# Side-chain replacements in an antibody Fv against a TfoX/Sxy family protein

Target, a TfoX/Sxy family protein from Actinomycetes: MGDDTADRIRAMLPVPWREKAMFGGLSFMVDDKMLLNVRRGGDLLVRVDPERSEKLVAEHGVAVAEMGAGRSMGPSWLTVPAEQFAGDEQLRVWLDEALAFNRQAVAHPRRRR

Starting Fv (heavy chain H: and light chain L:, each numbered sequentially): VH: EVQLVESGGGLIQPGGSLRLSCVVSGFTLSDSFISWIRQAPGKGLEWVSVILSGTGAAYADSVKGRFTISRDSSQNTLYLQMNSLRAEDTAVYYCARLFGDIPAWGQGTLVTVSS VL: DIQMTQSPSPLSASVGDRVTITCQASQDISKFLNWYQQKPGKAPKLLIHDATSLEAGVPSRFSGSGSGTDFTFTISSLQPEDIATYYCQQDYSILSTFGGGTKVEIK

Structure prediction before any mutation:
């Protein structure tokens, strides 16, 4: 379950969240949307801005996540191995990416004055 | 009050096509994982397809290449396009939100594929 | 894909009996196992999530146990309204799958 990783995330999140066990791990839900999932085995499944996906993959050596049967989950979903968030500063990078997309992922019409 | 309402079922001949609709309310469709689950008469529950929040979809092997899941978020509607239908596709089709706060199921729509 | 094998199917019991249904996963799924009840003509209703956790409003005669590959669902004292088909369902994978179902009947 990655109890240490979940505790690290709980300590670092600056917004309200809920937790739900699913997808073989523990999902952190922010604003009724999945922020990330702490996978059994220690990896993270992180939801990111799809326009940043290629850069994050190249910079950090991570991969677009797959759902069973070898299918890609699409560019918004990255699998982040434990070594890529071993330090708290590294973990904060991934939390910040996820939070940034979580805010803009709200399907809200363009604001008027 | 989360609700899912399926429609579009009916009687069709083998080889035909149908499009099922699932109108949702009480949650944002584009931010949810929604599944199609089917149940043949007198048989168990069978996962058919899932659409992910953002992009991505997956299909059971038995329907891959024939069925396409999609959504129109402006209409809060999920679709299952079913092509090249076979007798073994006969079932009640449910749309379901299995991975939200509380799982929610529609009441189902019957598809009968018969010559 | 993760295969879920349920037994027995079907099951006959008398009112007041303890009923036990088992579910075996083809790989370790930790506690990511749910139990559903389905009555004829109705959509399935979630009773238990995370192998052991009762949903709100579910009578305490229902319980679940297990982890890994072997899971058990128990009705401690069968009531007439418990006639239904019961399914296990794993949500360890996004490609969620169901057991074959156990139809519980009163003899």
């Amino acid at each position: 379950m990655g109890d240490d990783t979940a505790d690290r995330i709980r300590a670092m999140l600056p917004v309200p969240w809920r937790e739900k066990a699913m997808f073989g791990g523990l999902s952190f839900m922010v604003d009724d949307k999945m922020l990330l999932n702490v996978r059994r085995g220690g990896d993270l499944l992180v939801r990111v801005d799809p326009e940043r996906s290629e850069k994050l993959v190249a910079e950090h050596g991570v991969a677009v996540a797959e759902m069973g049967a070898g299918r890609s989950m699409g560019p918004s979903w990255l699998t982040v191995p434990a070594e890529q968030f071993a330090g708290d500063e590294q973990l904060r990078v991934w939390l910040d990416e996820a939070l940034a997309f979580n805010r803009q992922a709200v399907a809200h019409p363009r604001r008027r004055r | 009050e989360v609700q899912l309402v399926e429609s579009g079922g009916g009687l069709i001949q083998p080889g035909g096509s149908l499009r099922l609709s699932c109108v949702v309310s009480g949650f944002t469709l584009s931010d949810s994982f929604i599944s199609w689950i089917r149940q043949a008469p007198g048989k168990g529950l069978e996962w058919v397809s899932v659409i992910l929040s953002g992009t991505g979809a997956a299909y059971a092997d038995s329907v891959k290449g024939r069925f396409t899941i999609s959504r129109d978020s402006s209409q809060n509607t999920l679709y299952l396009q079913m092509n090249s239908l076979r007798a073994e596709d006969t079932a009640v089709y449910y749309c379901a939100r299995l991975f939200g706060d509380i799982p929610a199921w529609g009441q189902g729509t019957l598809v009968t594929v018969s010559s | 894909d993760i295969q879920m094998t349920q037994s027995p199917s079907p099951l006959s019991a008398s009112v007041g009996d303890r009923v036990t249904i088992t579910c075996q996963a083809s790989q370790d799924i930790s506690k990511f196992l749910n139990w559903y009840q389905q009555k004829p003509g109705k959509a399935p209703k979630l009773l238990i999530h995370d192998a052991t956790s009762l949903e709100a409003g579910v009578p305490s005669r229902f319980s679940g146990s297990g982890s890994g590959t072997d899971f058990t669902f128990t009705i401690s004292s069968l009531q007439p309204e418990d006639i239904a088909t019961y399914y296990c369902q794993q949500d360890y994978s996004i490609l969620s799958t169901f057991g074959g179902g156990t139809k519980v009947e009163i003899k």

All structures and outcomes described here were computed, and none has been tested experimentally.

## 1. H:T55L/H:A58R/L:S30H

In CDR-H2 of the starting design, the first baseline, H:Thr55 grazed the target's Met73, Gly74 and Pro75, and H:Ala58 rested on Met67. In CDR-L1, L:Ser30 lay against Arg40. Together, the replacements made the predicted binding far weaker. The mutant could not be placed reliably on the target, and no single replacement could be blamed.

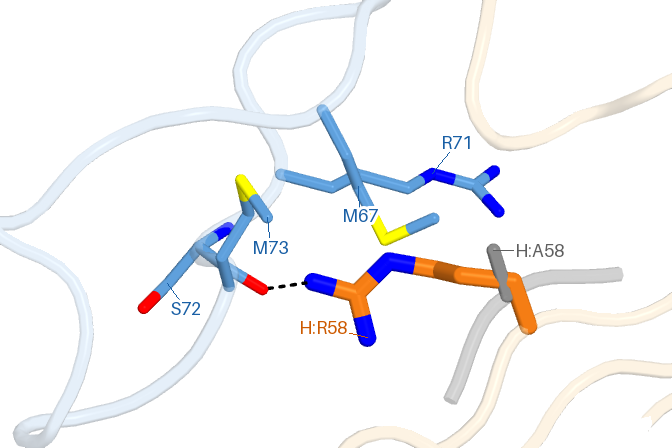
H:A58R is shown with Met67, Arg71, Ser72 and Met73, with the old side chain gray, the new one orange and target residues blue. In every panel, a dashed line is a polar contact in that particular model; the text counts only contacts that most of the models share.

## 2. H:G100D

H:Gly100, in CDR-H3, made only glancing contact with Lys20. According to the prediction, the mutant bound worse than the baseline. Its position on the target was uncertain, but the loop may need glycine's flexibility, or the added charge may have been unwelcome near the target's Asp32.

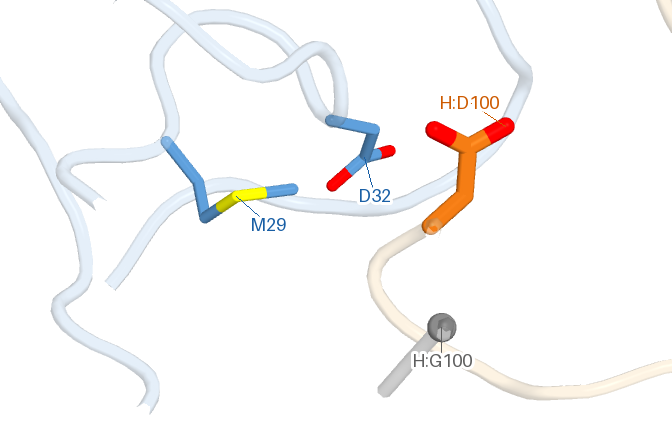
H:G100D is shown with Met29 and Asp32.

## 3. H:S53A

H:Ser53, in CDR-H2, shared a backbone hydrogen bond with Trp77. Its replacement brought a computed gain in affinity, and the mutant became the baseline. The bond survived, and H:Tyr59 gained a backbone hydrogen bond with Arg71. A methyl group probably suited the neighboring indole better than a hydroxyl, which is costly to strip of water.

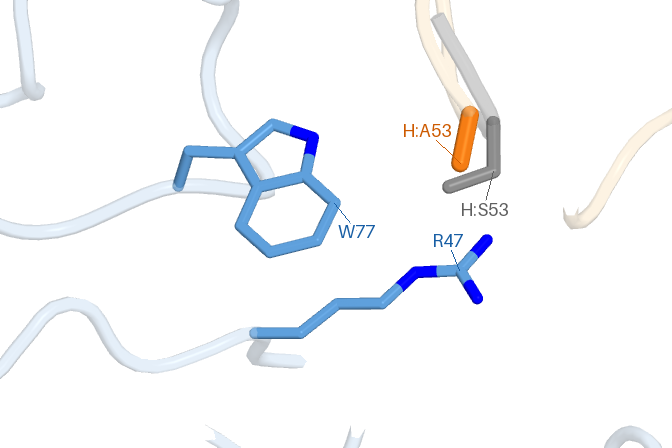
H:S53A is shown with Arg47 and Trp77.

## 4. L:Y92I

L:Tyr92, in CDR-L3, lay against Gly24 and was hydrogen-bonded to it, main chain to main chain. The replacement was a predicted setback for binding. Isoleucine kept both interactions, and L:Leu95 picked up Gly68, so the contacts did not explain the loss.

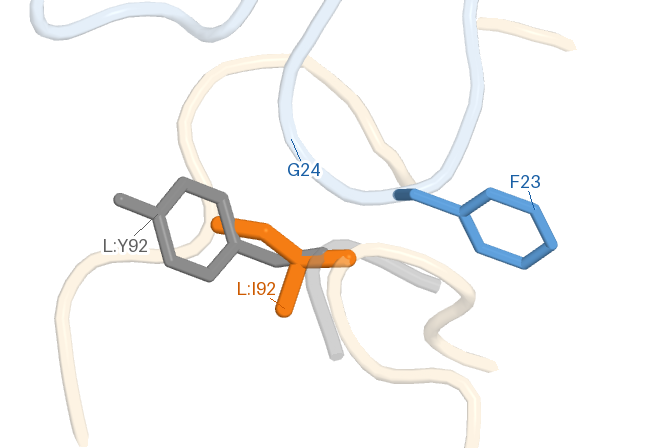
L:Y92I is shown with Phe23 and Gly24.

## 5. L:L95F

L:Leu95, also in CDR-L3, touched Met67 and Arg71. Modelled affinity after the replacement turned out lower. Phenylalanine met the same partners, and H:Phe33 reached Met73. No lost contact accounted for the result, although a rigid ring may fit here less comfortably than leucine.

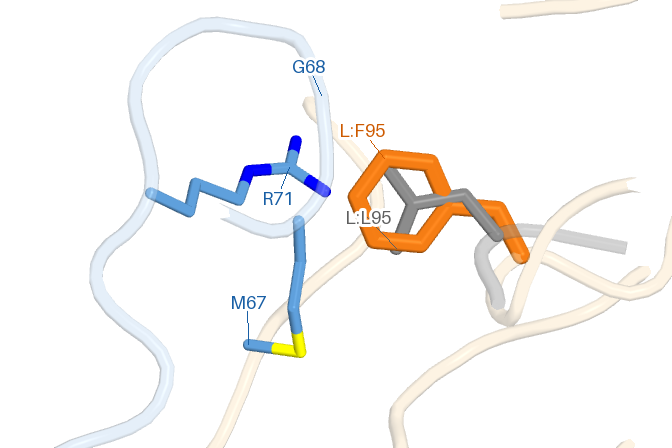
L:L95F is shown with Met67, Gly68 and Arg71.

## 6. H:D31N

H:Asp31, in CDR-H1, leaned on Lys33 and formed a salt bridge with Arg47. In predicted binding, mutant and baseline roughly tied, and the baseline was retained. Asparagine stayed against Lys33 and hydrogen-bonded to Arg47, while the H:Tyr59 bond with Arg71 disappeared. A neutral polar group could apparently stand in for the charge.

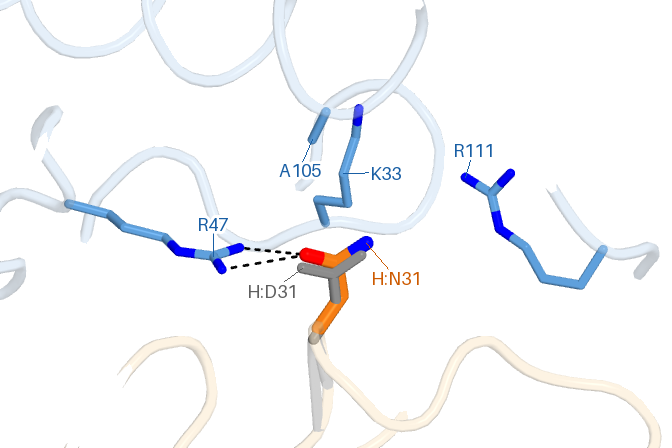
H:D31N is shown with Lys33, Arg47, Ala105 and Arg111.

## 7. L:F32V

L:Phe32, in CDR-L1, spread across Ala21, Met22, Gly24 and Gly25. The replacement left the modelled grip on the target much weaker. Valine reached only Met22, and the contacts of L:Ser30 with Arg40 and H:Tyr59 with Arg71 were lost. Glycines leave their backbone exposed, and a broad ring probably covered this surface as a short, branched side chain could not.

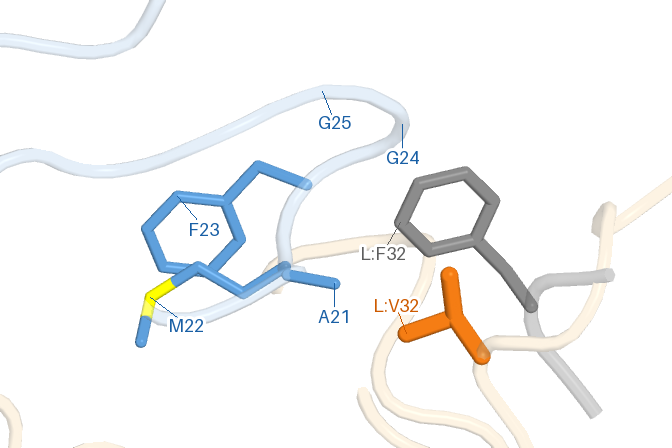
L:F32V is shown with Ala21, Met22, Phe23, Gly24 and Gly25.

## 8. H:F99I

H:Phe99, in CDR-H3, nestled against Met22 and Phe23. The mutant was predicted to bind far worse than the baseline. Isoleucine kept Phe23 but lost Met22, although H:Phe33 gained Met73. Hydrophobicity alone seemed insufficient, perhaps because an aromatic face pairs well with both methionine sulfur and another ring.

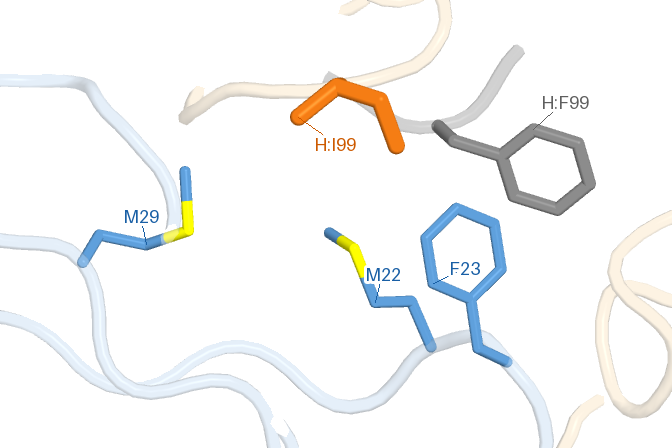
H:F99I is shown with Met22, Phe23 and Met29.

## 9. H:L52A

H:Leu52, in CDR-H2, pressed against Met67 and Met73. Computed affinity rose with the replacement, which was carried forward. Alanine only brushed those methionines and Trp77, but H:Phe33 now met Met73, H:Ala53 settled against Trp77, and H:Gly56 formed a main-chain hydrogen bond with Met73. The leucine had probably held the surrounding loop away from the target.

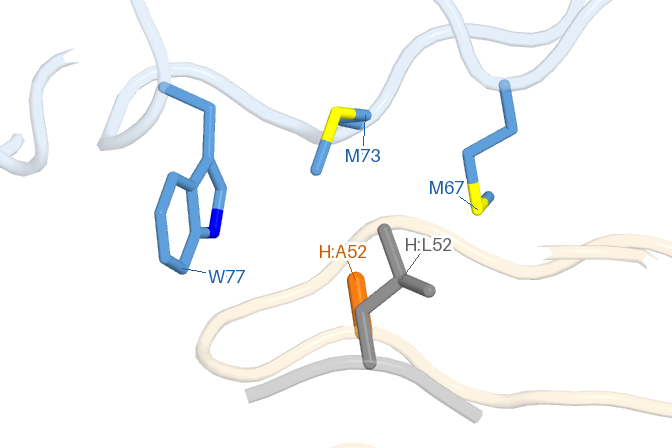
H:L52A is shown with Met67, Met73 and Trp77.

## 10. H:A58V/L:F32L/L:L95A

In the new baseline, H:Ala58 touched Arg71, L:Phe32 still covered Ala21, Met22, Gly24 and Gly25, and L:Leu95 touched Met67. The combination was a severe setback for predicted binding and gave no trustworthy model of the complex. Losing the L:Phe32 ring was a plausible cause, given mutant 7, but the individual effects could not be separated.

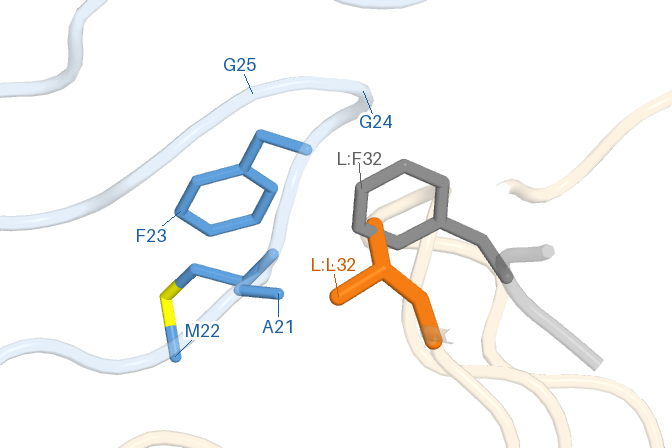
L:F32L is shown with Ala21, Met22, Phe23, Gly24 and Gly25.

## 11. H:A53S

H:Ala53 now lay against Trp77 as well as sharing a backbone hydrogen bond with it. With serine restored, modelled affinity fell sharply. Both interactions remained, but the H:Gly56 bond with Met73 was lost. As in mutant 3, the hydroxyl appeared unsuited to this site, perhaps more so with the loop seated closer.

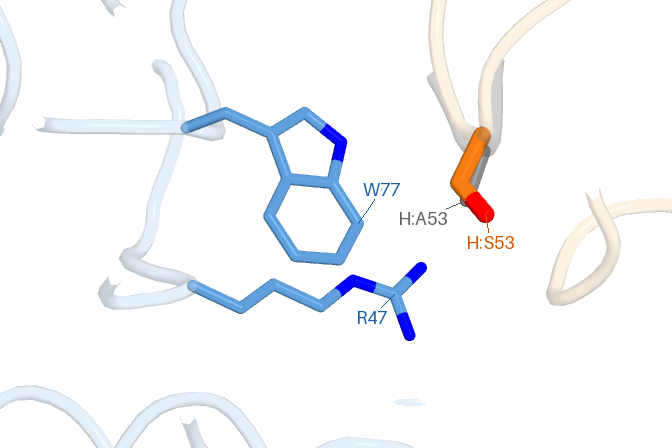
H:A53S is shown with Arg47 and Trp77.

## 12. H:D31N

H:Asp31 still touched Lys33 and paired with Arg47, now in a baseline carrying H:L52A. The predicted advantage went to the mutant, which became the baseline. Asparagine touched Lys33 and hydrogen-bonded to both Arg47 and the backbone of Val106, while framework residue H:Asp61 gained a salt bridge with Arg71. Unlike aspartate, an amide can donate a hydrogen bond, and the altered CDR-H2 may have brought Val106 within reach, which would explain the difference from mutant 6.

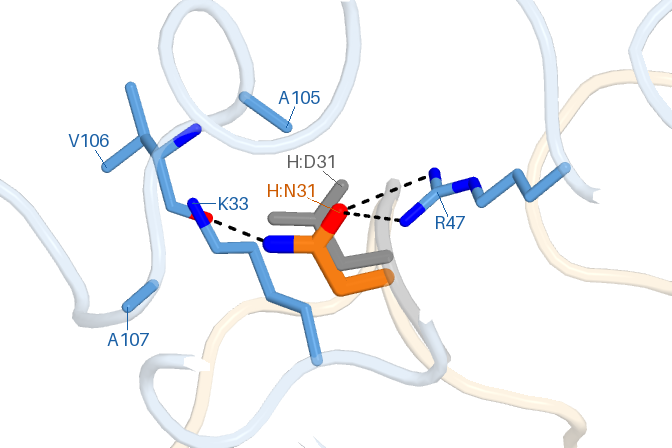
H:D31N is shown with Lys33, Arg47, Ala105, Val106 and Ala107.

## 13. H:T28S/H:S30D/L:I94P

In CDR-H1, H:Thr28 hydrogen-bonded to the backbone of Ala107, and H:Ser30 shared a backbone hydrogen bond with Arg47. In CDR-L3, L:Ile94 touched Phe23, Met67 and Met73. The replacements jointly strengthened predicted binding, and all were kept.

H:Ser28 bonded to the Val106 backbone and lay against Ala107, whereas H:Asp30 only skimmed Arg47. L:Pro94 kept Phe23 and Met67, while H:Val50 gained Met67 and H:Ala52 closed on Met73. Proline may have stiffened its loop, but no replacement could be credited alone.

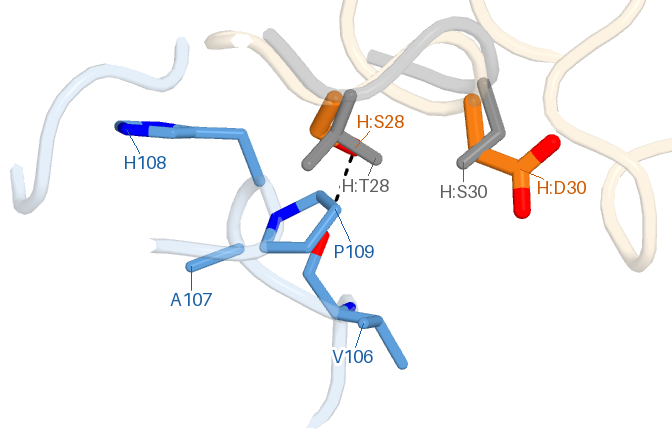
H:T28S/H:S30D is shown with Val106, Ala107, His108 and Pro109.

## 14. H:N31F

H:Asn31 touched Lys33 and hydrogen-bonded to Arg47 and the Val106 backbone. According to the prediction, the mutant bound much worse than the baseline. The ring contacted the target's Lys33, Arg47, Phe101 and Ala105, and a backbone hydrogen bond with Arg47 formed. The amide's bonds were gone, however, and H:Val50 left Met67. New contacts here and elsewhere apparently could not make up for removing a polar partner from this site.

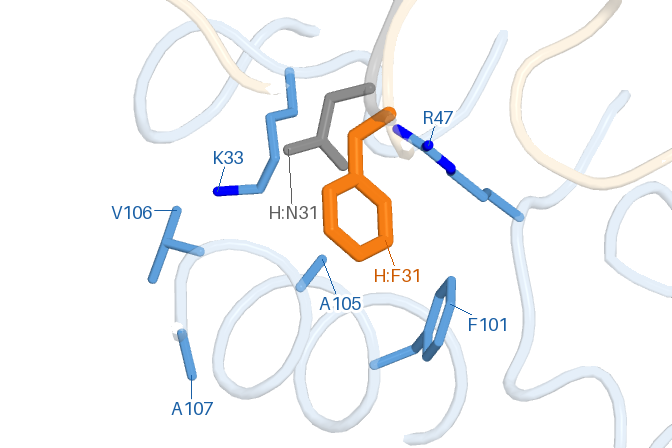
H:N31F is shown with the target's Lys33, Arg47, Phe101, Ala105, Val106 and Ala107.

## 15. H:V50L

H:Val50, in CDR-H2, rested on Met67. Computed affinity was essentially unchanged by the replacement, and valine was retained. Leucine also met Met67, while H:Ala52 lost Met73 and H:Asp101 was no longer close to the like-charged Asp32. Either aliphatic side chain seemed adequate beside the flexible methionine.

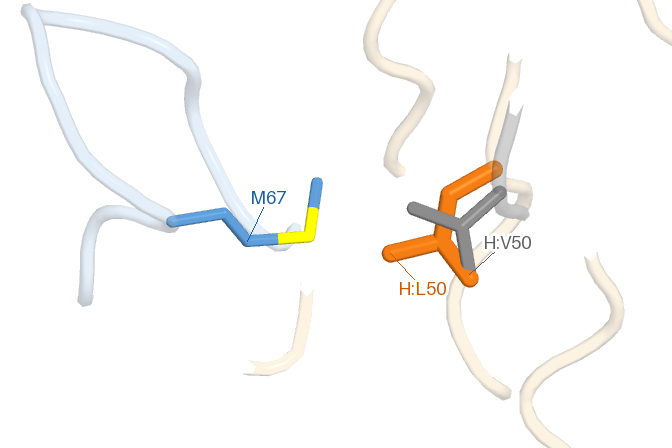
H:V50L is shown with Met67.

## 16. H:D101L

H:Asp101, in CDR-H3, formed a salt bridge with Arg18 but sat near the target's Asp32. The replacement was about neutral for predicted binding and was not adopted. Leucine lay against Arg18 and Met29, with a backbone hydrogen bond to Lys20, and L:Asp91 gained a main-chain bond with Phe23. These contacts and relief from charge repulsion probably offset the lost salt bridge.

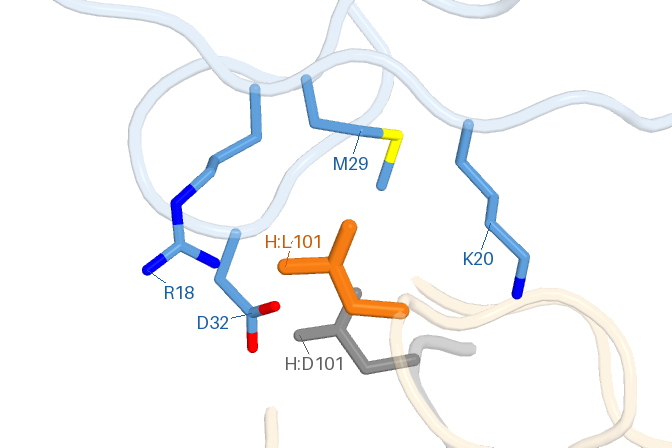
H:D101L is shown with Arg18, Lys20, Met29 and Asp32.

## 17. H:A58D

H:Ala58 lay against Arg71. Modelled affinity after the replacement proved lower, and the baseline stood. Aspartate touched Met67 and Arg71 without forming a salt bridge. H:Gly56, L:Ser30 and L:Asp91 gained hydrogen bonds, but Arg71 lost its links with H:Tyr59 and H:Asp61, and H:Ala52 left Met73. The carboxylate probably disturbed an arginine that already had suitable partners.

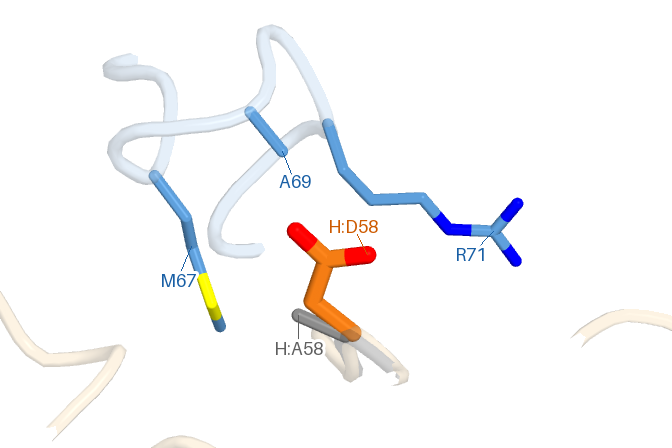
H:A58D is shown with Met67, Ala69 and Arg71.

## The best design

Mutant 13 was the best overall, carrying H:T28S/H:S30D/H:D31N/H:L52A/H:S53A/L:I94P. It was predicted to bind far better than the starting Fv, and its interface was modelled with confidence.

Final sequence: VH: EVQLVESGGGLIQPGGSLRLSCVVSGFSLDNSFISWIRQAPGKGLEWVSVIAAGTGAAYADSVKGRFTISRDSSQNTLYLQMNSLRAEDTAVYYCARLFGDIPAWGQGTLVTVSS VL: DIQMTQSPSPLSASVGDRVTITCQASQDISKFLNWYQQKPGKAPKLLIHDATSLEAGVPSRFSGSGSGTDFTFTISSLQPEDIATYYCQQDYSPLSTFGGGTKVEIK

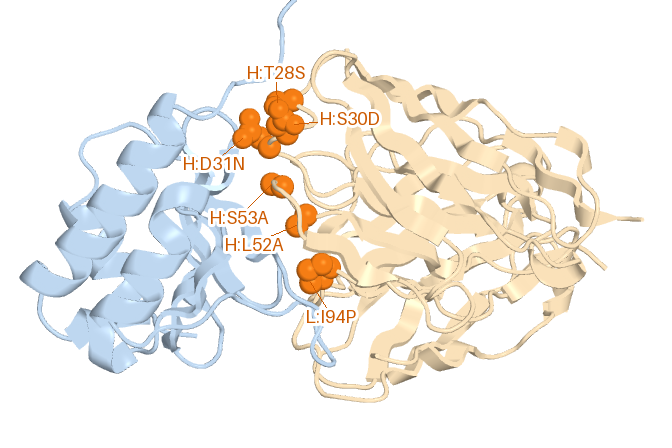
The final complex is shown with the target pale blue, the binder pale orange and side chains that differ from the start as orange spheres.

## What the predictions favor against this target

The predictions favored aromatic rings over the target's Ala21–Gly25 segment, at L:Phe32 and H:Phe99, and, less strongly, at L:Tyr92. Around Met67, Met73 and Trp77, they favored small nonpolar side chains, H:Ala52 and H:Ala53, which probably let the loop and H:Phe33 approach closely. Beside Met67 and Arg71, H:Ala58 and L:Leu95 were preferred, with H:Tyr59 and H:Asp61 as the arginine's polar partners.

Near Arg47 and Val106, the hydrogen-bonding amide of H:Asn31 was favored, though only in the baseline carrying H:L52A. H:Ser28, H:Asp30 and L:Pro94 were supported only as a group. Leucine was tolerated in place of H:Val50 or H:Asp101.

The predictions argued against aliphatic replacements for the tested aromatics, a hydroxyl at H:53, leucine at H:52, phenylalanine at H:31 or L:95, and aspartate at H:58 or H:100.